# A nanobody against a bacterial DUF3892 domain-containing protein

The target was a DUF3892 domain-containing protein from bacteria. The binder was a single-domain antibody (nanobody, VHH) of 113 residues. Residues are numbered sequentially along each chain, so binder positions do not follow the usual antibody schemes.

Target sequence: MANERRVDCVITSGQTEAHQRILAIGGEYQGSRWQDTQQEAIANIETGRKSYYVKEPGGPRVEVVVGSRNGKKYLKTENDGEQPNNLLSLRECR

Starting design: DVQLVESGGGLVQPGGSLRLSCAASESIFRKYPLAWYRQGPGEQRELVAVISKGGSTAYADSVKGRFTISRDNAKNMVYLLMSNLRPEDTAVYYCNRDEFAPWGQGTQVTVSS

Predicted complex (target, then binder):
């Protein structure tokens, strides 16, 4: 199913713990901007309704995955350690 | 240091509208996104809407198309305009910068016929 979304921006909390950093993610799909809260994005990934990826110019495509810390689910990418560094490197959503 | 004061709750009939207000200190308003959360009877607290410093917004699916979060940078205010209210929207509504910062008193919204 072609429900893939390229993530190009994030809304961040200012917290430093991995599971507390991301509030929402955003991107463009078929000419329109979209934004999903972290919790909605996690639900989409886990139910298969959408998948998300990061692809910066000249960089590799990496999938957004669900991580867990202290029993709390959060977004990161498959090439991250515990911190969601690939997402945090994106610009803030405008 | 952290000052977030919620107001504007009340009793409203189904289908009605209500605007909640969140007064924030300049330091919080300048540094962080702000969000509305709610907690219904016997429920866990849930994110309803978030607005970034630049004005970008995201919403829980349960409120998309009915609620609008906005910010007034001159007054350090964040608002939640709630339209087409349903009994399921009954909750204490909270304004905060994330789910891990200290919570205020909240403001009660009751949707009842």
């Amino acid at each position: 199913m072609a429900n893939e979304r390229r993530v190009d921006c994030v809304i961040t909390s200012g917290q430093t713990e991995a599971h507390q950093r991301i509030l929402a993610i955003g991107g463009e799909y078929q000419g329109s901007r979209w934004q999903d809260t972290q919790q909605e994005a996690i639900a989409n990934i886990e139910t298969g309704r959408k998948s998300y990826y990061v692809k910066e110019p000249g960089g590799p495509r990496v999938e957004v995955v669900v991580g867990s810390r202290n029993g709390k689910k959060y977004l990161k990418t498959e090439n991250d350690g515990e911190q969601p560094n690939n997402l945090l490197s994106l610009r803030e959503c405008r | 240091d952290v000052q977030l004061v919620e107001s504007g709750g009340g009793l409203v009939q189904p289908g009605g509208s209500l605007r909640l207000s969140c007064a924030a200190s300049e330091s919080i308003f300048r540094k962080y996104p702000l969000a509305w959360y709610r907690q219904g009877p016997g429920e866990q607290r849930e994110l309803v809407a978030v607005i970034s410093k630049g004005g970008s917004t995201a919403y829980a699916d349960s409120v998309k198309g009915r609620f609008t979060i906005s910010r007034d940078n001159a007054k350090n205010m964040v608002y939640l305009l709630m339209s087409n209210l349903r009994p399921e929207d009954t909750a204490v509504y909270y304004c905060n910068r994330d789910e891990f910062a200290p919570w205020g008193q909240g403001t009660q919204v009751t949707v009842s016929s």

All structures and binding effects on this page were computed from modelled interfaces, not measured, and whether any of these designs really binds is unknown.

In the starting model, the binder's CDR2 lay across the middle of the site. Its Val50 and Ser52 rested on the target's Ile11, and Ser52 also hydrogen-bonded to the backbone of Cys93. Ser56 sat against Cys93 and Arg94, and Ala58 against Gln35. From CDR1, Pro33 covered Ile11 and Leu23. From CDR3, Asp98 contacted Ser13 and hydrogen-bonded to Gln15, while Phe100 lay on Gln20. The framework added Leu47 against Thr37 and a salt bridge from Lys64 to Asp36. One less comfortable spot was Asp61, close to the like-charged Glu40. This design was the first baseline.

## CDR3 and CDR1 around Ser13, Gln15 and Leu23

The first mutant, Gly55→Tyr + Asp98→Arg, was predicted to destabilize the complex severely, and the baseline stayed as it was. Binder Gly55 had only grazed the target's Arg94, whereas Asp98 had contacted Ser13 and Gln15 and hydrogen-bonded to the latter. The model gave no reliable pose for the mutant, so its new contacts are unknown. Reversing the charge at Asp98 probably cost that polar contact, but the bulky Tyr55 may have contributed.

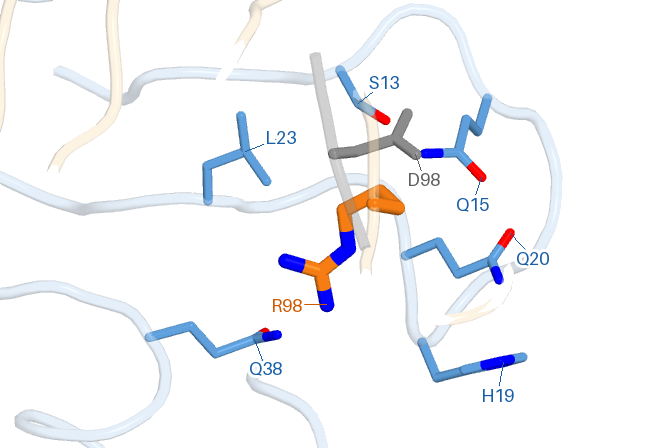
Close-up of Asp98→Arg, with the old side chain in gray, the new one in orange and target residues including Ser13, Gln15 and Gln20 in blue. The close-ups each come from a single predicted structure, whose polar contacts are dashed; the text follows the consensus of the predictions, so the two can differ.

Pro33→Leu + Tyr59→Phe came next, and its predicted effect was strongly negative; the starting design remained the baseline. Pro33 had sat against the target's Ile11 and Leu23, and Tyr59 had brushed Thr37 and Glu40. No dependable pose emerged to show what replaced those contacts. Leu33 kept the apolar character, so its different size and shape may have mattered, as may the hydroxyl lost from Tyr59.

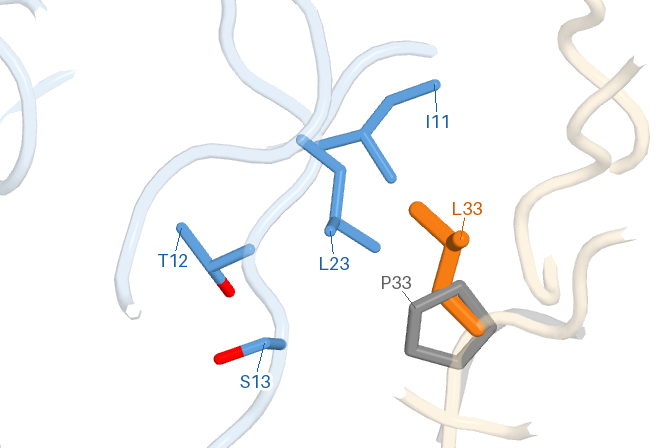
Pro33→Leu laid onto the earlier design's pose, near target Ile11, Thr12, Ser13 and Leu23.

The Gly55→Leu + Phe100→Gly mutant underperformed the same baseline in silico by a wide margin and was not carried forward. Phe100 had covered the target's Gln20, and glycine has no side chain to do so. At position 55, leucine put bulk where glycine had only skimmed Arg94. Either change could have been responsible, and the mutant's modelled placement was too uncertain to say which.

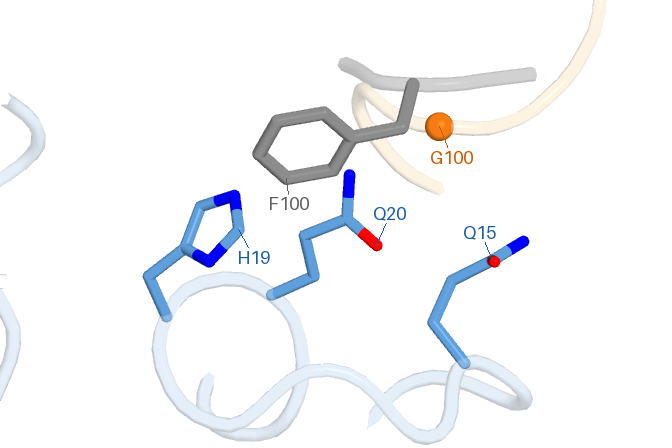
Close-up of Phe100→Gly, with target Gln15, His19 and Gln20.

With Asp98→Glu + Phe100→His, predicted affinity decreased sharply, leaving the starting design in place. Glu98 kept the negative charge that had faced Ser13 and Gln15 but was longer than aspartate. His100 kept a ring in place of the phenylalanine over Gln20, though a smaller and more polar one. The altered length at 98 may have disturbed a close fit, but the pair was never separated and its pose could not be trusted.

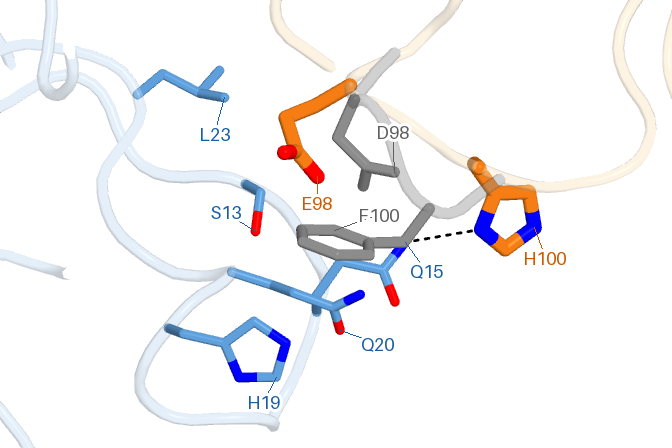
Close-up of Asp98→Glu and Phe100→His, with target Ser13, Gln15, His19, Gln20 and Leu23.

Arg97→Tyr, a single mutation, was expected to hurt binding badly, so the baseline did not change. Arg97 had made only light contact with the target's Ser13, Gln15 and Leu23, too little to explain so large a loss. Tyrosine removed a long, positively charged side chain, which may have mattered to CDR3 itself. That remains a guess, because no clear pose was obtained.

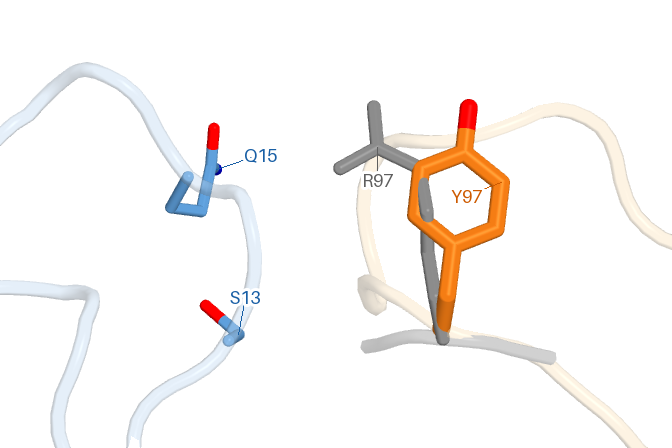
Close-up of Arg97→Tyr, with target Ser13 and Gln15.

## CDR2 and CDR3 between Ile11 and Arg94

The double mutant Val50→Thr + Ser56→Thr was predicted to destabilize the complex by a large margin, and the starting design was kept. Val50 had rested on the target's Ile11, and Ser56 on Cys93 and Arg94. Thr50 was similar in size to valine but more polar, a plausible mismatch for an apolar neighbor. Thr56 added bulk beside Cys93. With no usable pose, the two effects could not be told apart.

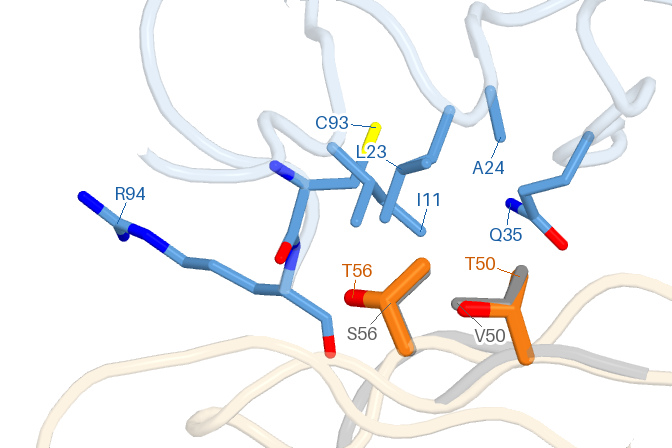
Ser56→Thr and Val50→Thr laid onto the earlier design's pose, near target Ile11, Gln35, Cys93 and Arg94.

Gly54→Arg was predicted to be neutral, roughly level with the starting design, which stayed the baseline. Gly54 had just touched the target's Arg94; Arg54 brought a second positive charge close to it. Elsewhere, the backbone of Leu47 gained a hydrogen bond to Gln39. The unfavorable charge pairing and the new bond may have offset each other.

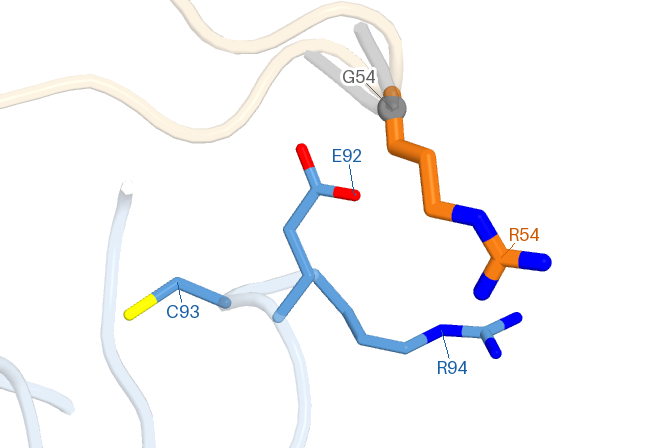
Close-up of Gly54→Arg, with target Glu92, Cys93 and Arg94.

Arg97→His, again a lone mutation on the starting design, had a strongly negative predicted effect and was not adopted. The residue it replaced had only brushed Ser13, Gln15 and Leu23 on the target. Histidine is shorter than arginine and usually mostly uncharged, so, as with tyrosine, the long cationic chain was lost. That shared loss is a possible cause, though the contacts alone do not account for it and the mutant's pose was unreliable.

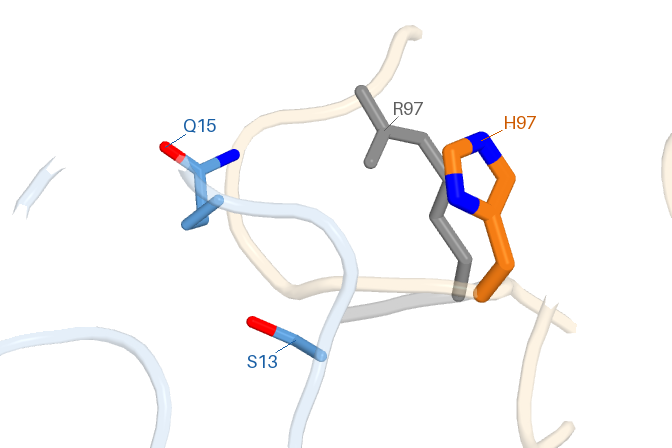
Close-up of Arg97→His, with target Ser13 and Gln15.

Lys53→Arg + Thr57→Ala outperformed the starting design in silico and became the new baseline. Lys53 had held no steady contact with the target, while Arg53 lightly touched Glu92, an oppositely charged neighbor. Ala57 kept the slight contact with Gln35 that Thr57 had made. The attraction between Arg53 and Glu92 may have helped, but the mutations were tested together and the credit cannot be divided.

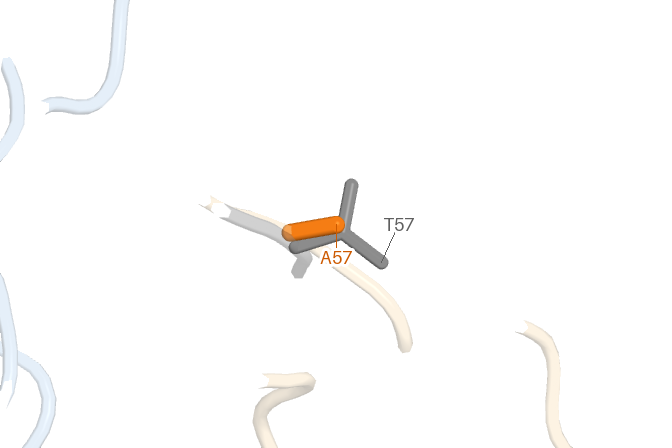
Close-up of Thr57→Ala, where no target residue is close enough to be drawn.

Built on that new baseline, Ser52→Tyr + Gly54→Glu was expected to hurt binding severely, and it was set aside. The small Ser52 had fitted against the target's Ile11 while hydrogen-bonding to the backbone of Cys93. Tyr52 was far larger and may not have fitted there. Glu54 put a negative charge in a region holding both Glu92 and Arg94, so its own effect is hard to judge, especially without a trustworthy pose.

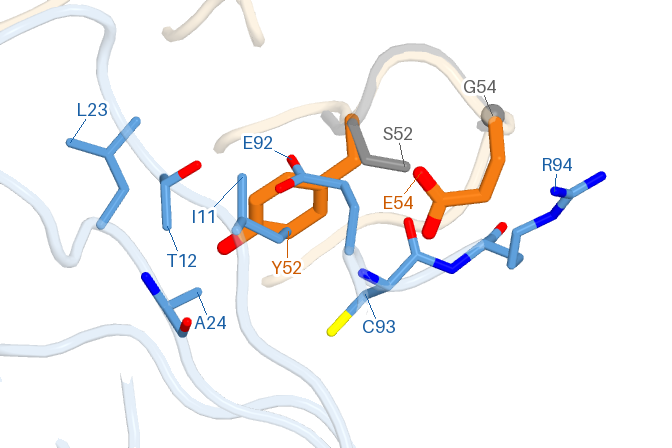
Ser52→Tyr and Gly54→Glu laid onto the earlier design's pose, near target Ile11, Glu92, Cys93 and Arg94.

For Ala57→Ser + Asp98→Lys, predicted affinity fell far below the baseline, which still carried Arg53 and Ala57. Asp98 had contacted Ser13 and Gln15, with a hydrogen bond to Gln15. Lysine replaced its short acidic group with a long basic one, a likely problem at this polar spot. Ser57 was a small change beside Gln35, but it cannot be cleared of blame, since no pose could be relied on.

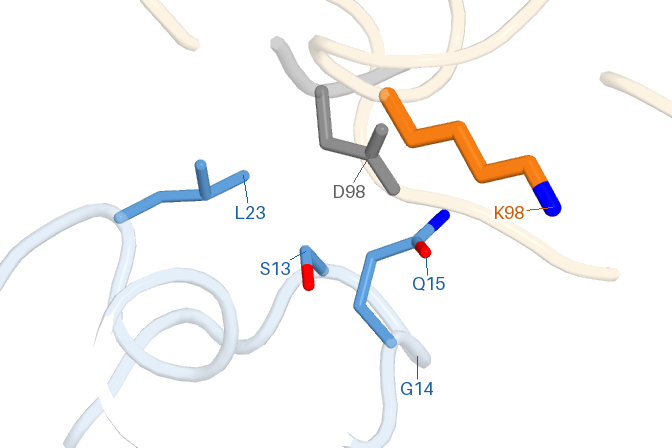
Close-up of Asp98→Lys, with target Ser13, Gly14, Gln15 and Leu23.

## From the Ile11 patch to Gln20 and Gln35

Pro33→Ala + Gly54→Arg underperformed the baseline in silico, a plain loss but not a collapse, and was not kept. Pro33 had sat on the target's Ile11 and Thr12; the smaller Ala33 only skimmed them and Leu23. Arg54 lay against Glu92 and Arg94, again close to Arg94's like charge. Ser52 gained contact with Glu92, but a backbone hydrogen bond between Ser56 and Arg94 disappeared, as did Ala58's contact with Asp36. Thinner apolar cover at position 33 is a reasonable explanation, since Arg54 alone had been neutral in the starting design.

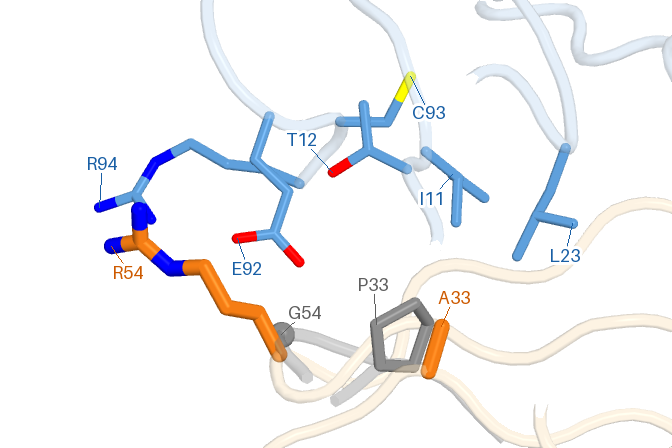
Close-up of Pro33→Ala and Gly54→Arg, with target Ile11, Thr12, Leu23, Glu92 and Arg94.

Phe100→Tyr + Ala101→Ser was expected to help, and it became the new baseline. Phe100 had rested on Gln15 and Gln20 of the target, whereas Tyr100 stayed on Gln20 alone. Ser101 kept the faint contact with Gln15 that Ala101 had made. The contacts therefore do not explain the gain. Tyrosine's mix of aromatic ring and polar hydroxyl may suit the glutamine-rich surface, but Ser101 could share the credit.

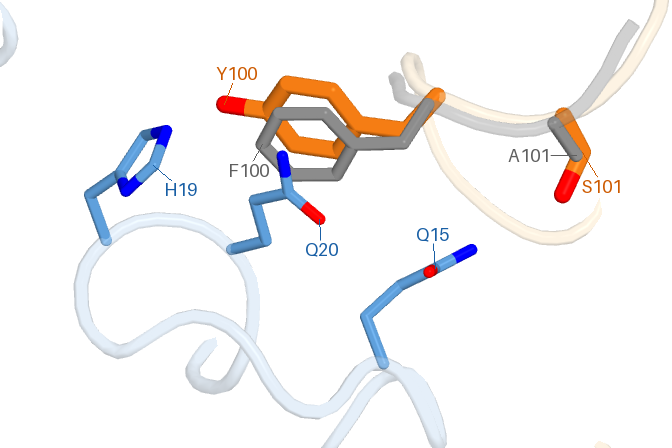
Close-up of Phe100→Tyr and Ala101→Ser, with target Gln15, His19 and Gln20.

Ala57→Leu + Tyr59→His, made on the Tyr100 and Ser101 baseline, was predicted to destabilize the complex strongly and was dropped. The backbone of Ala57 had hydrogen-bonded to the target's Gln35; Leu57 merely touched that residue. His59 kept a light contact with Thr37 but lost the one with Glu40. Ser56 also lost its hydrogen bonds to Gln35 and to the backbone of Cys93. Leucine's extra bulk may have pushed this stretch out of place, though His59 was never tested alone.

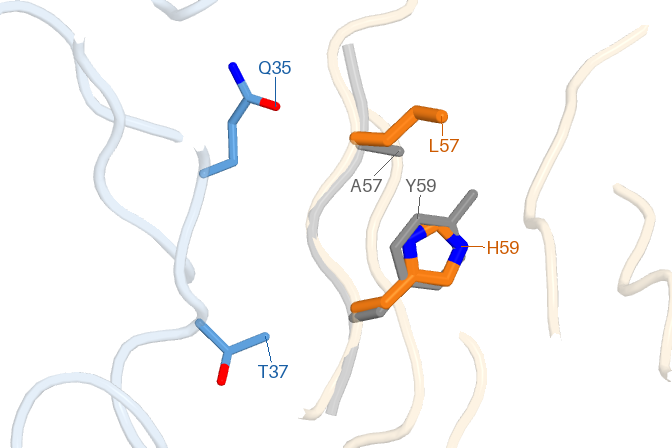
Close-up of Tyr59→His and Ala57→Leu, with target Gln35 and Thr37.

The predicted effect of Tyr32→Pro + Ala58→Tyr was strongly negative, so the baseline was unchanged. Tyr32 had grazed Ser13 and Gly14 on the target, while the small Ala58 had lain against Gln35, Asp36 and Thr37. A large Tyr58 may have been too big for that close contact. Proline also removed an aromatic side chain from CDR1, and without a believable pose the two causes stayed tangled.

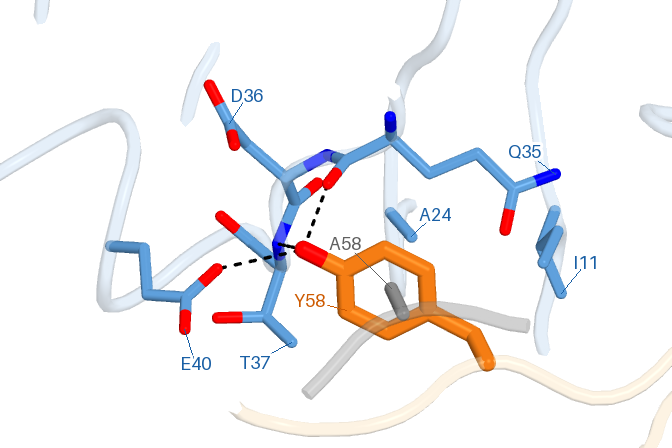
Close-up of Ala58→Tyr, with target Ile11, Ala24, Gln35, Asp36, Thr37 and Glu40.

## CDR2 beside Gln35 and Glu92 to Arg94

Ser56→Gly, a single mutation, was predicted to stabilize the complex relative to the baseline and was carried forward. Ser56 had hydrogen-bonded to the target's Gln35 and to the backbone of Cys93 and had rested on Arg94. Gly56 kept only slight contact with Ile11, Gln35, Cys93 and Arg94. In return, Ser52 settled against Glu92, and the backbone of Gly54 gained a hydrogen bond to Glu92. Removing a side chain may have let CDR2 sit better, though the contacts gained do not clearly outweigh those lost.

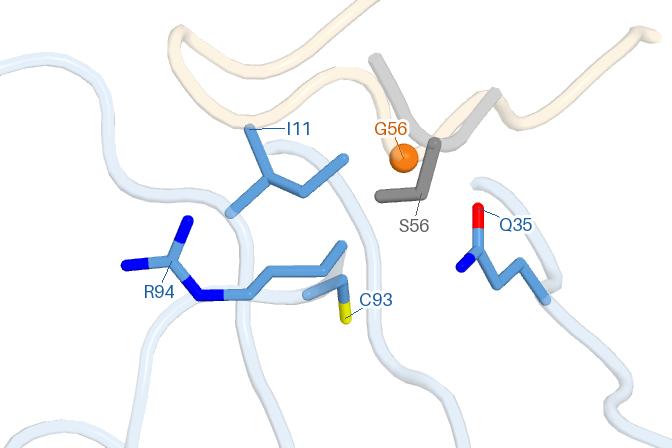
Close-up of Ser56→Gly, with target Ile11, Gln35, Cys93 and Arg94.

On the Gly56 baseline, Val50→Trp + Arg53→His underperformed by a wide margin in silico and was rejected. Val50 had covered the target's Ile11 and Leu23, and Arg53 by then formed a salt bridge with Glu92. Tryptophan was apolar but much larger than valine, while histidine was less reliably charged than arginine. Poor fit and a weakened charge pair are both plausible, and the unreliable pose could not separate them.

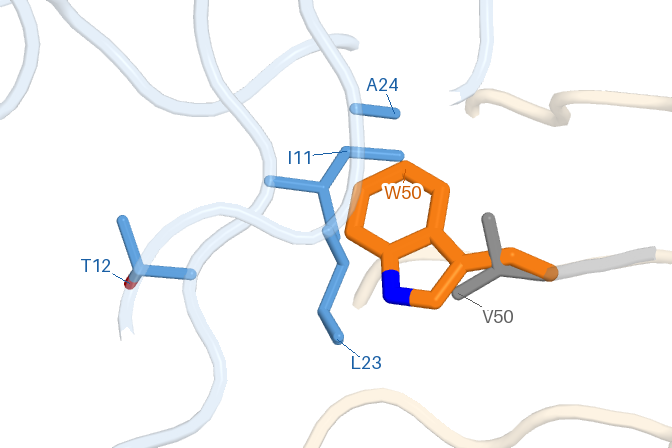
Val50→Trp laid onto the earlier design's pose, near target Ile11, Thr12, Leu23 and Ala24.

Ser52→Met + Tyr59→Asn was likewise compared with the Gly56 baseline, and predicted affinity dropped steeply, so it was not retained. Ser52 had touched Ile11 and Glu92 and hydrogen-bonded to the backbone of Cys93. Met52 was larger and lacked the hydroxyl needed to keep that bond. Asn59 replaced an aromatic ring that had brushed Thr37 and Glu40. The lost polar contact at 52 is a likely factor, but no firm pose confirmed it.

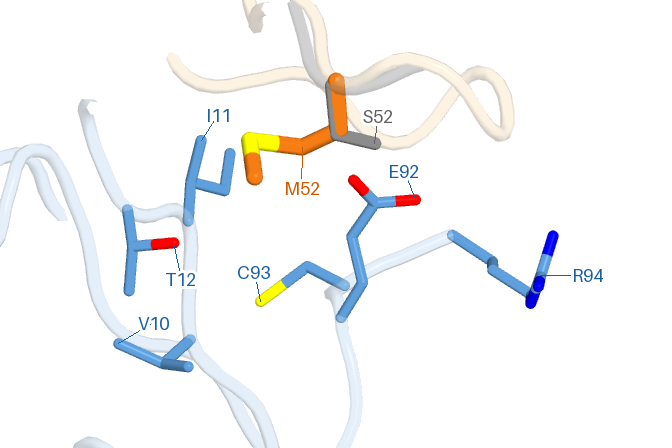
Ser52→Met laid onto the earlier design's pose, near target Ile11, Glu92, Cys93 and Arg94.

## The final interface

The best design overall was the Gly56 baseline, which carried Lys53→Arg, Thr57→Ala, Phe100→Tyr, Ala101→Ser and Ser56→Gly. It was predicted to bind far better than the starting design, with a confidently modelled interface.

Final design: DVQLVESGGGLVQPGGSLRLSCAASESIFRKYPLAWYRQGPGEQRELVAVISRGGGAAYADSVKGRFTISRDNAKNMVYLLMSNLRPEDTAVYYCNRDEYSPWGQGTQVTVSS

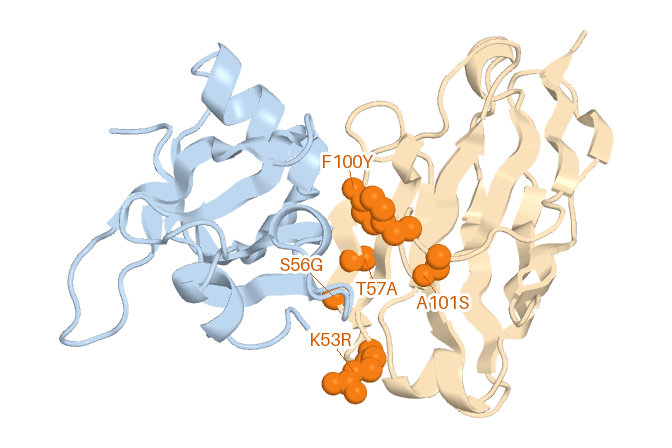
The whole final complex, with the target in pale blue, the binder in pale orange and the side chains that differ from the start as orange spheres.

## What this target wants from a binder

The predictions favored a compact apolar center. Binder Pro33 and Val50 covered the target's Ile11 and Leu23. Smaller or larger apolar replacements at 33, and a more polar or much larger one at 50, appeared only in losing mutants. All had partners, so the evidence is suggestive. Leu47 against Thr37 and Lys64 paired with Asp36 supported the framework side, though neither was tested.

Around this center, CDR2 favored small residues. Ser52 combined a modest size with a hydrogen bond to the backbone of Cys93, and Ala57 and Ala58 lay close to Gln35. Larger side chains at 52, 57 and 58 always accompanied large predicted losses, as did tyrosine and leucine at 55. Glycine at 56 was the clearest gain, because it was tested alone. Position 54 tolerated arginine in the starting design, but no replacement there brought a predicted benefit.

Charge mattered at the edges. Arg53 suited Glu92, forming a salt bridge in the final model, although its first gain was shared with Ala57. Asp98 favored a short acidic side chain beside Ser13 and Gln15: arginine, lysine and even glutamate all came in mutants that fell far behind. Arg97 is best left alone, since both single replacements were predicted to be very harmful for reasons its light contacts did not reveal.

An aromatic residue suited position 100 over Gln20, with tyrosine in the best design, though Ser101 arrived with it. Tyr59 is also best kept, as each of its three replacements sat in a badly losing pair. Overall, the predictions favor small residues in the crowded part of CDR2, apolar cover over Ile11 and Leu23, and charges matched to Asp36, Glu92 and Gln15's polar surroundings. They advise against bulk in CDR2 and against a basic residue at position 98.